Student: The target is the Klebsiella immunity protein CdiI: MSEYIFEKVDCDNDPEWVVKEFFNSLNLSGNLHFGVERIVDKCGFGIEDTYCHFPDLEGSDPDFYFQGIMFGVWGGEIVVDELTGYKYTLMASEKYCLIHPEEKHKFERLMNKLTYCS
The starting nanobody is: EVQLQESGGGLVQAGGSLRLSCAASGSTIRNFAMGWYRQAPGKQREVVAVIYSNGNTYYVDSVKGRFTISRDNAKNTVYLQMNSLKPEDTAVYYCNVRIGFRGRGEEWGKGTLVTVSS

Predicted starting complex, target first:
Amino acid sequence: MSEYIFEKVDCDNDPEWVVKEFFNSLNLSGNLHFGVERIVDKCGFGIEDTYCHFPDLEGSDPDFYFQGIMFGVWGGEIVVDELTGYKYTLMASEKYCLIHPEEKHKFERLMNKLTYCS
Amino acid sequence: EVQLQESGGGLVQAGGSLRLSCAASGSTIRNFAMGWYRQAPGKQREVVAVIYSNGNTYYVDSVKGRFTISRDNAKNTVYLQMNSLKPEDTAVYYCNVRIGFRGRGEEWGKGTLVTVSS
Repeated sequence: MSEYIFEKVDCDNDPEWVVKEFFNSLNLSGNLHFGVERIVDKCGFGIEDTYCHFPDLEGSDPDFYFQGIMFGVWGGEIVVDELTGYKYTLMASEKYCLIHPEEKHKFERLMNKLTYCS
Repeated sequence: EVQLQESGGGLVQAGGSLRLSCAASGSTIRNFAMGWYRQAPGKQREVVAVIYSNGNTYYVDSVKGRFTISRDNAKNTVYLQMNSLKPEDTAVYYCNVRIGFRGRGEEWGKGTLVTVSS
């Protein structure tokens, strides 16, 4: 039984591998629903070395000076455009619900919002 | 541990160009954000440009269209091409690598001085 949301992630040749490993790490720690909910609400978060952040160009912290959505894992950090970030979030939610159909009701509102934003 | 060494600074007349280089040693930089920051006399260090592992970039508004950040992962080096230089670009320029977010840290170079005369 696979517990990976994204299988066969290619860290050497996939320029977006960090996003896939981000969701895999969230799922392995039991935090996928929490993480998807935070992303839908545009609220940054971190759980150990796994993190997602949104820009704050008007603030004083240059760590938040970027355009798009930031994803990080142990060994990598990437910023992708919003459409790409929301697309992966939707994909991760859909794959999770295929593995855990009994939890689909927890994701319905979130996936509807992600479909509208994709 | 990553060590960073900047080069390419110097004195240039307004309207001129310089290319800064930052060579990294100790570890590969391909998966991390790399940046250029600058500090003018009497001012706080400010972000100039950042490049992410997938090639996405960020520039502060005052340099947009004039400066270009790039990376060469085979040479473990990041560059800053500075065109149409202005006296207000005078500063010590620092290279930086971000090894994760909050709780990991950043490594900084020693800096290279850029002086733009009017």
Where do they meet?

Tutor: The site spans the target's strand residues Y51, H53, M70 and G76 to V79, a helix and loop stretch from S60 to Q67, and a patch around D12 and W17. Numbering is sequential along each chain, with no antibody scheme. Every structure and binding effect here is computed, not measured.

Student: Mutations are always in the binder, and the parent is the best design so far. F101, in CDR3, rests against the target's Y51, H53, D63, F64 and M70. Is F101R predicted to be an improvement or a regression?

Tutor: A large regression, with no reliable docking. This largely aromatic pocket probably suits a ring better than a flexible, charged chain.

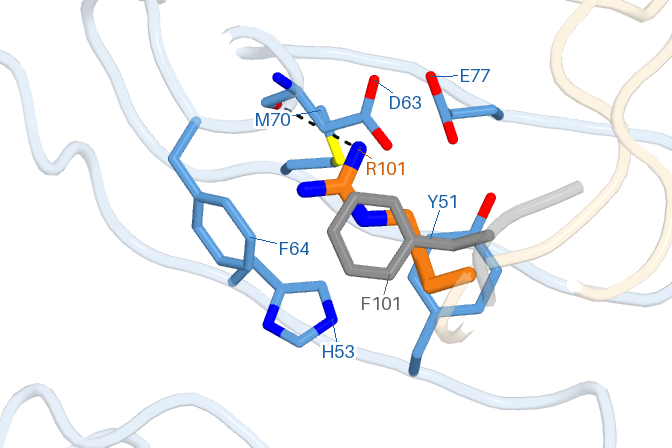
F101R beside target Y51, H53, F64 and M70, with the old side chain gray, the new one orange and the target blue. In every panel, a dashed line is a polar contact in that particular model; only those that persist from model to model count as bonds in the text.

Student: Y52 in CDR2 touches target F66 and V79, and R104 in CDR3 touches target W74. Would Y52H with R104I leave binding unaffected?

Tutor: No, predicted binding rises greatly, and this mutant becomes the parent. H52 hydrogen-bonds to the target backbone at P62 and Y65 and contacts D63 and F66, while I104 only grazes D49. Binder R30 loses its salt bridge to target D12. The smaller polar ring may fit the loop better, but neither mutation is tested alone.

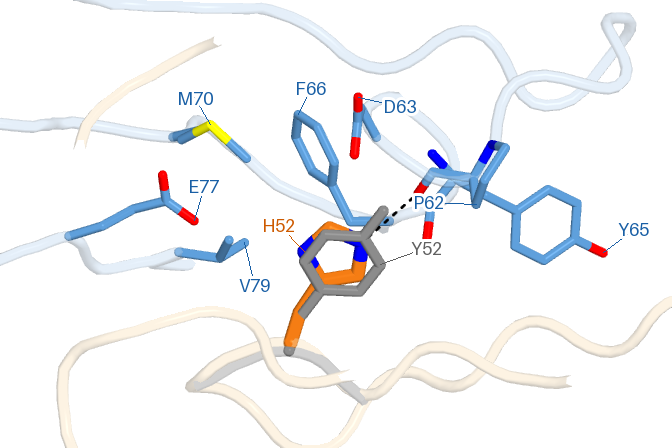
Y52H near target P62, D63, Y65 and F66, with the old binder laid onto the new pose.

Student: In this parent, CDR2's N54 bonds to the backbone of target Q67 and touches V79. Does N54G compromise recognition?

Tutor: Yes, severely in the prediction. Glycine just brushes target I78, and binder H52 loses its bond to P62. The amide probably anchors CDR2.

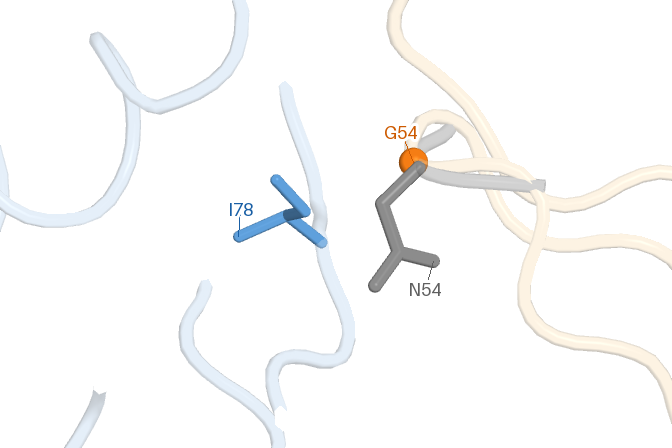
N54G near target I78, with the old binder laid onto the new pose.

Student: A33 in CDR1 skims target E77, and G100 in CDR3 skims Y51. Is A33N with G100F an improvement or a regression?

Tutor: A large predicted regression, without a dependable pose. Both add bulk and may crowd the interface, though either could be responsible.

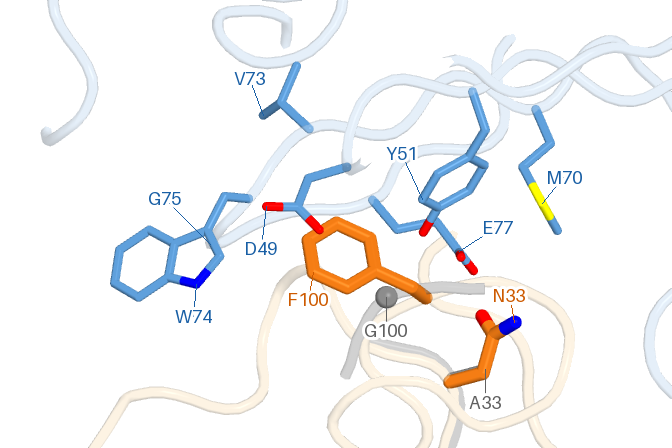
G100F and A33N near target Y51 and E77, laid onto the parent's pose.

Student: CDR2's N56 touches target F66 and bonds to Q67's backbone, while I104 grazes D49. Is binding unchanged by N56S with I104T?

Tutor: No, it is predicted to rise, so both carry forward. S56 keeps asparagine's contacts, and T104 has no stable partner. The contacts don't explain the gain or tell us which mutation provides it.

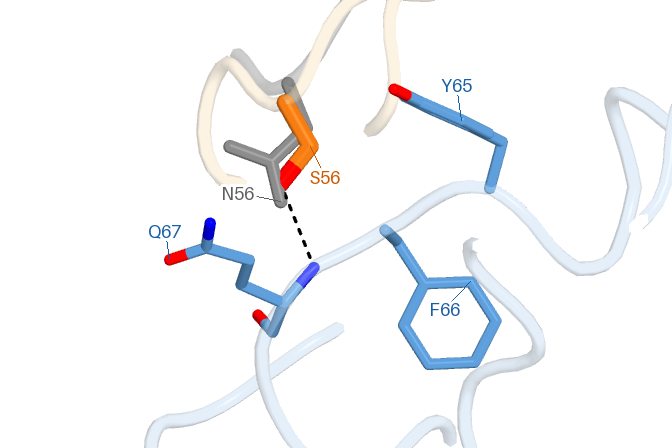
N56S beside target Y65, F66 and Q67.

Student: S56 now holds that F66 contact and Q67 bond. Does S56Y compromise recognition?

Tutor: Yes, modelled recognition weakens. Tyrosine spreads over target L57, Y65, F66 and Q67 but gives up the hydrogen bond. That bond, which serine and asparagine both make, seems worth more than the extra surface.

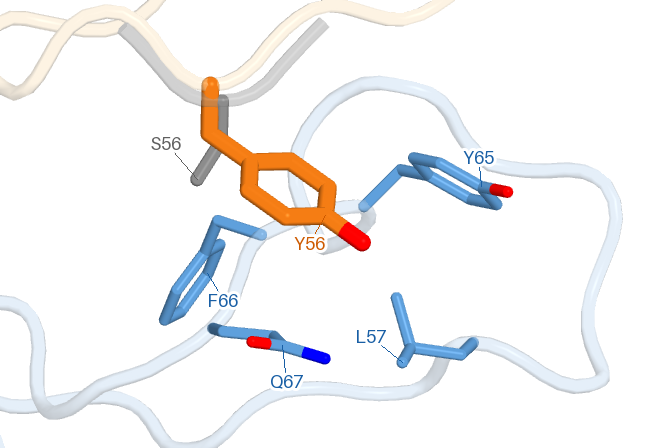
S56Y beside target L57, Y65, F66 and Q67.

Student: G100 skims target Y51, and F101 fills the pocket beside it. Does G100S with F101H improve on the parent or regress?

Tutor: It regresses sharply in the prediction, and no convincing complex forms. Histidine may be too polar for the pocket, or serine may restrict a turn that needs glycine.

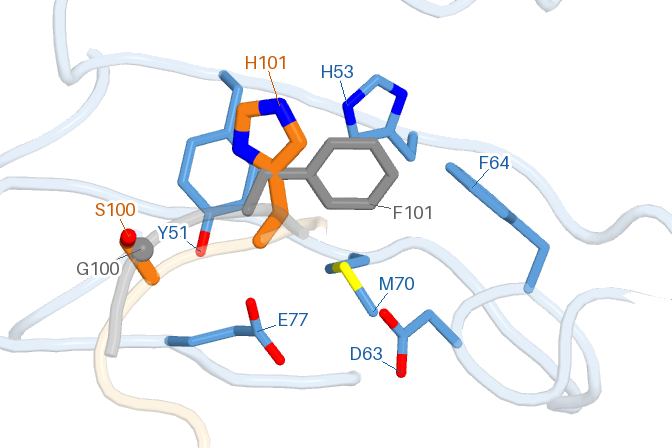
F101H and G100S near target Y51, H53, F64 and M70.

Student: T57 in CDR2 hardly reaches target Y65. Would T57S leave binding unaffected?

Tutor: No, computed binding rises, giving a new parent. Serine is just as peripheral, and binder H52 even loses its bond to Y65's backbone, so the contacts offer no explanation.

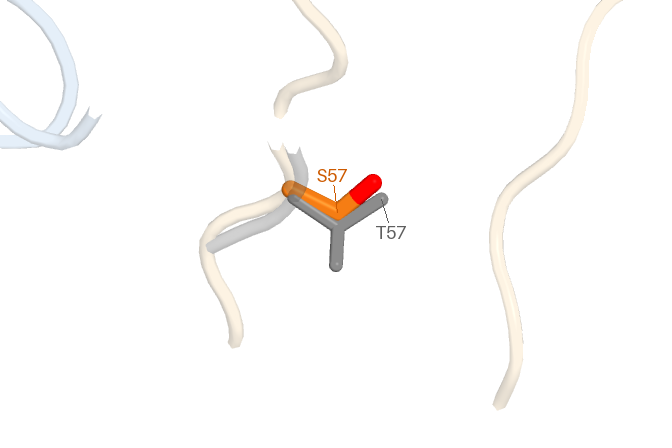
T57S, with no target residue close enough to be drawn.

Student: CDR2's S53 hydrogen-bonds to the backbone of target V79. Does S53M compromise recognition?

Tutor: Yes, the prediction is far worse, with no trustworthy placement. Methionine lacks the hydroxyl and is probably too long to sit against the strand.

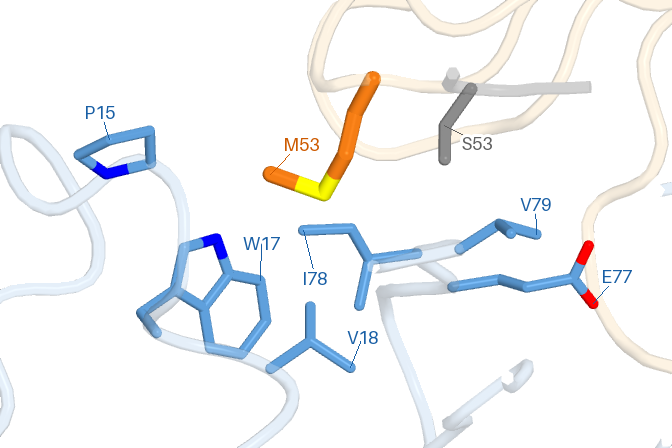
S53M near target W17, E77, I78 and V79.

Student: S57 grazes target Y65, while its neighbor Y58 bonds to S60's backbone and lies against S60, P62 and Y65. Is S57T with Y58K an improvement or a regression?

Tutor: A large predicted regression, leaving the pose uncertain. An earlier parent docked with T57, so I suspect the loss of the ring at 58 matters more.

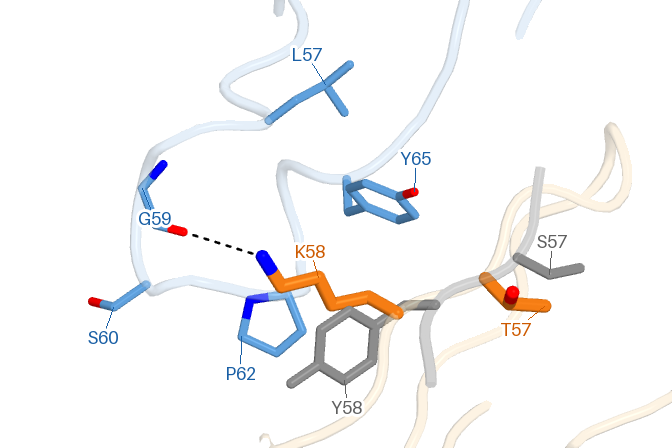
Y58K and S57T near target S60, P62 and Y65.

Student: Would Y58R alone, replacing that same ring against target P62 and Y65, leave binding unaffected?

Tutor: No, predicted binding drops steeply, again without a credible pose. Proline and tyrosine favor aromatic partners, and a long cation apparently cannot substitute.

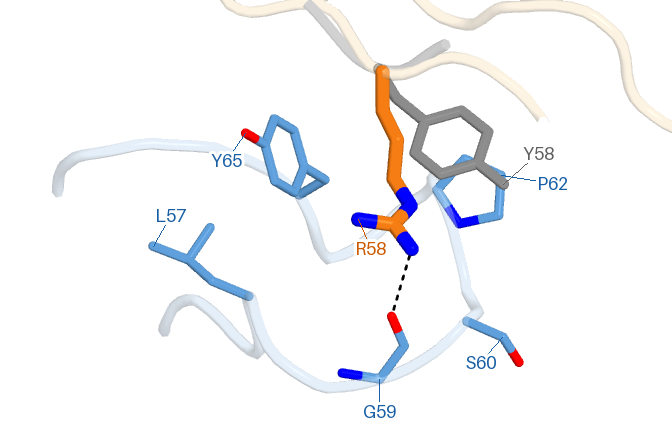
Y58R near target S60, P62 and Y65.

Student: N54 bonds to target Q67, and CDR3's R98 forms a salt bridge with target D63. Does N54V with R98V compromise recognition?

Tutor: Yes, heavily in the prediction, and the docking becomes unreliable. Valine's side chain can provide neither interaction, though I can't separate the two losses.

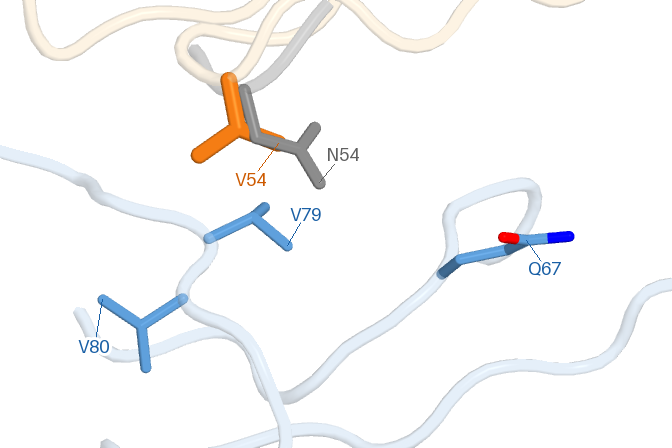
N54V near target Q67 and V79, laid onto the parent's pose.

Student: F32 in CDR1 touches target G75, and F101 occupies its pocket. Is F32L with F101S an improvement or a regression?

Tutor: A large computed regression. L32 still touches G75, whereas S101 leaves the pocket and hydrogen-bonds with target E48 and D49. Binder R98 gains a salt bridge to E77, but S56 loses its Q67 bond. The emptied pocket is the likelier cause, though the mutations come together.

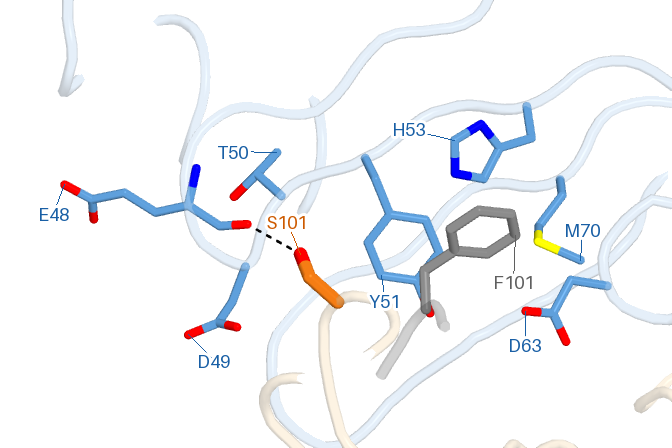
F101S near target E48, D49, Y51 and H53.

Student: S53 bonds to target V79, and T104 has no lasting contact. Is binding unchanged by S53N with T104S?

Tutor: No, it is predicted to fall a long way. N53 keeps the bond and reaches target I78, and S104 stays free, but binder H52 loses its hold on P62 and D63. The larger residue at 53 may displace CDR2, although T104S could contribute.

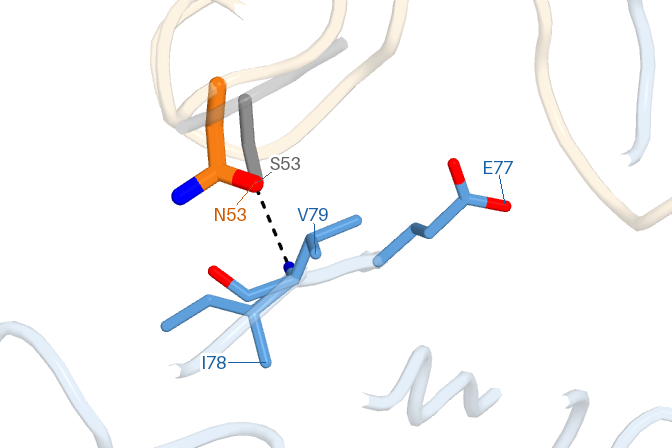
S53N beside target E77, I78 and V79.

Student: Does S53T, at that same bond to target V79, compromise recognition?

Tutor: No, predicted recognition is about the same, and the parent stays. Threonine keeps the bond and touches target I78, suggesting there is room for an extra methyl.

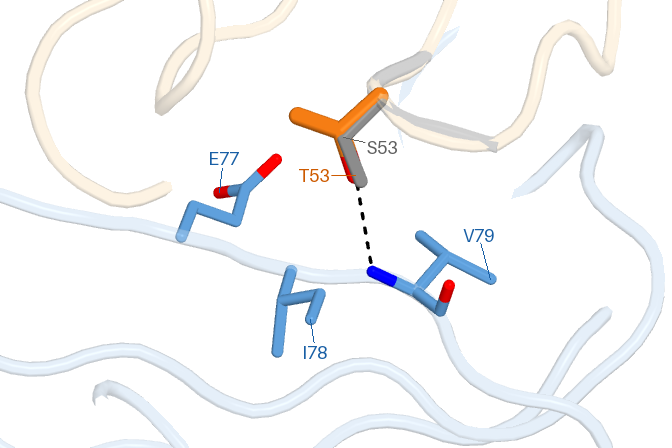
S53T beside target E77, I78 and V79.

Student: And N54S, where the amide bonds to target Q67 and touches V79: improvement or regression?

Tutor: A large predicted regression, with no settled pose. Serine is polar but probably too short to stand in for asparagine.

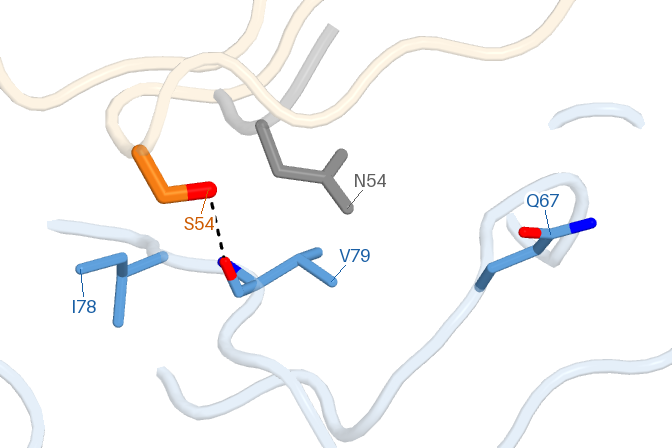
N54S near target Q67, I78 and V79.

Student: Which design comes out best?

Tutor: The one carrying Y52H, N56S, T57S and R104T. It is predicted to bind far better than the start, with a confidently modelled interface: EVQLQESGGGLVQAGGSLRLSCAASGSTIRNFAMGWYRQAPGKQREVVAVIHSNGSSYYVDSVKGRFTISRDNAKNTVYLQMNSLKPEDTAVYYCNVRIGFRGTGEEWGKGTLVTVSS

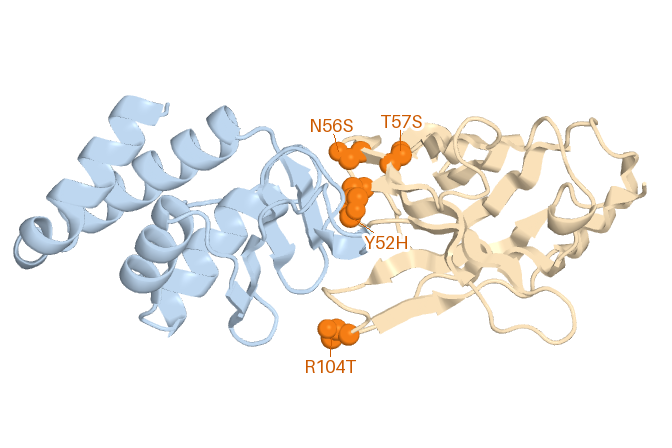
The final complex, with the target pale blue, the binder pale orange and the side chains changed from the start as orange spheres.

Student: So what does this target want from a binder?

Tutor: The predictions favor aromatic rings at two binder positions: F101 in the pocket formed by target Y51, H53, F64 and M70, and Y58 against target P62 and Y65. They also favor compact polar CDR2 side chains that bond to the target backbone: histidine at 52 for P62, serine or threonine at 53 for V79, and asparagine at 54 and serine at 56 for Q67. Serine is preferred at 57, for unclear reasons. In the best model, binder R98 and R102 pair with the acidic patch at target D61 and D63, while N31 holds W17 and E77.

The predictions argue against swapping either ring for a positive charge, shortening N54, or putting bulky residues at 53 or 56. Enlarging A33 or G100 also looks risky, though that evidence comes only from paired mutations.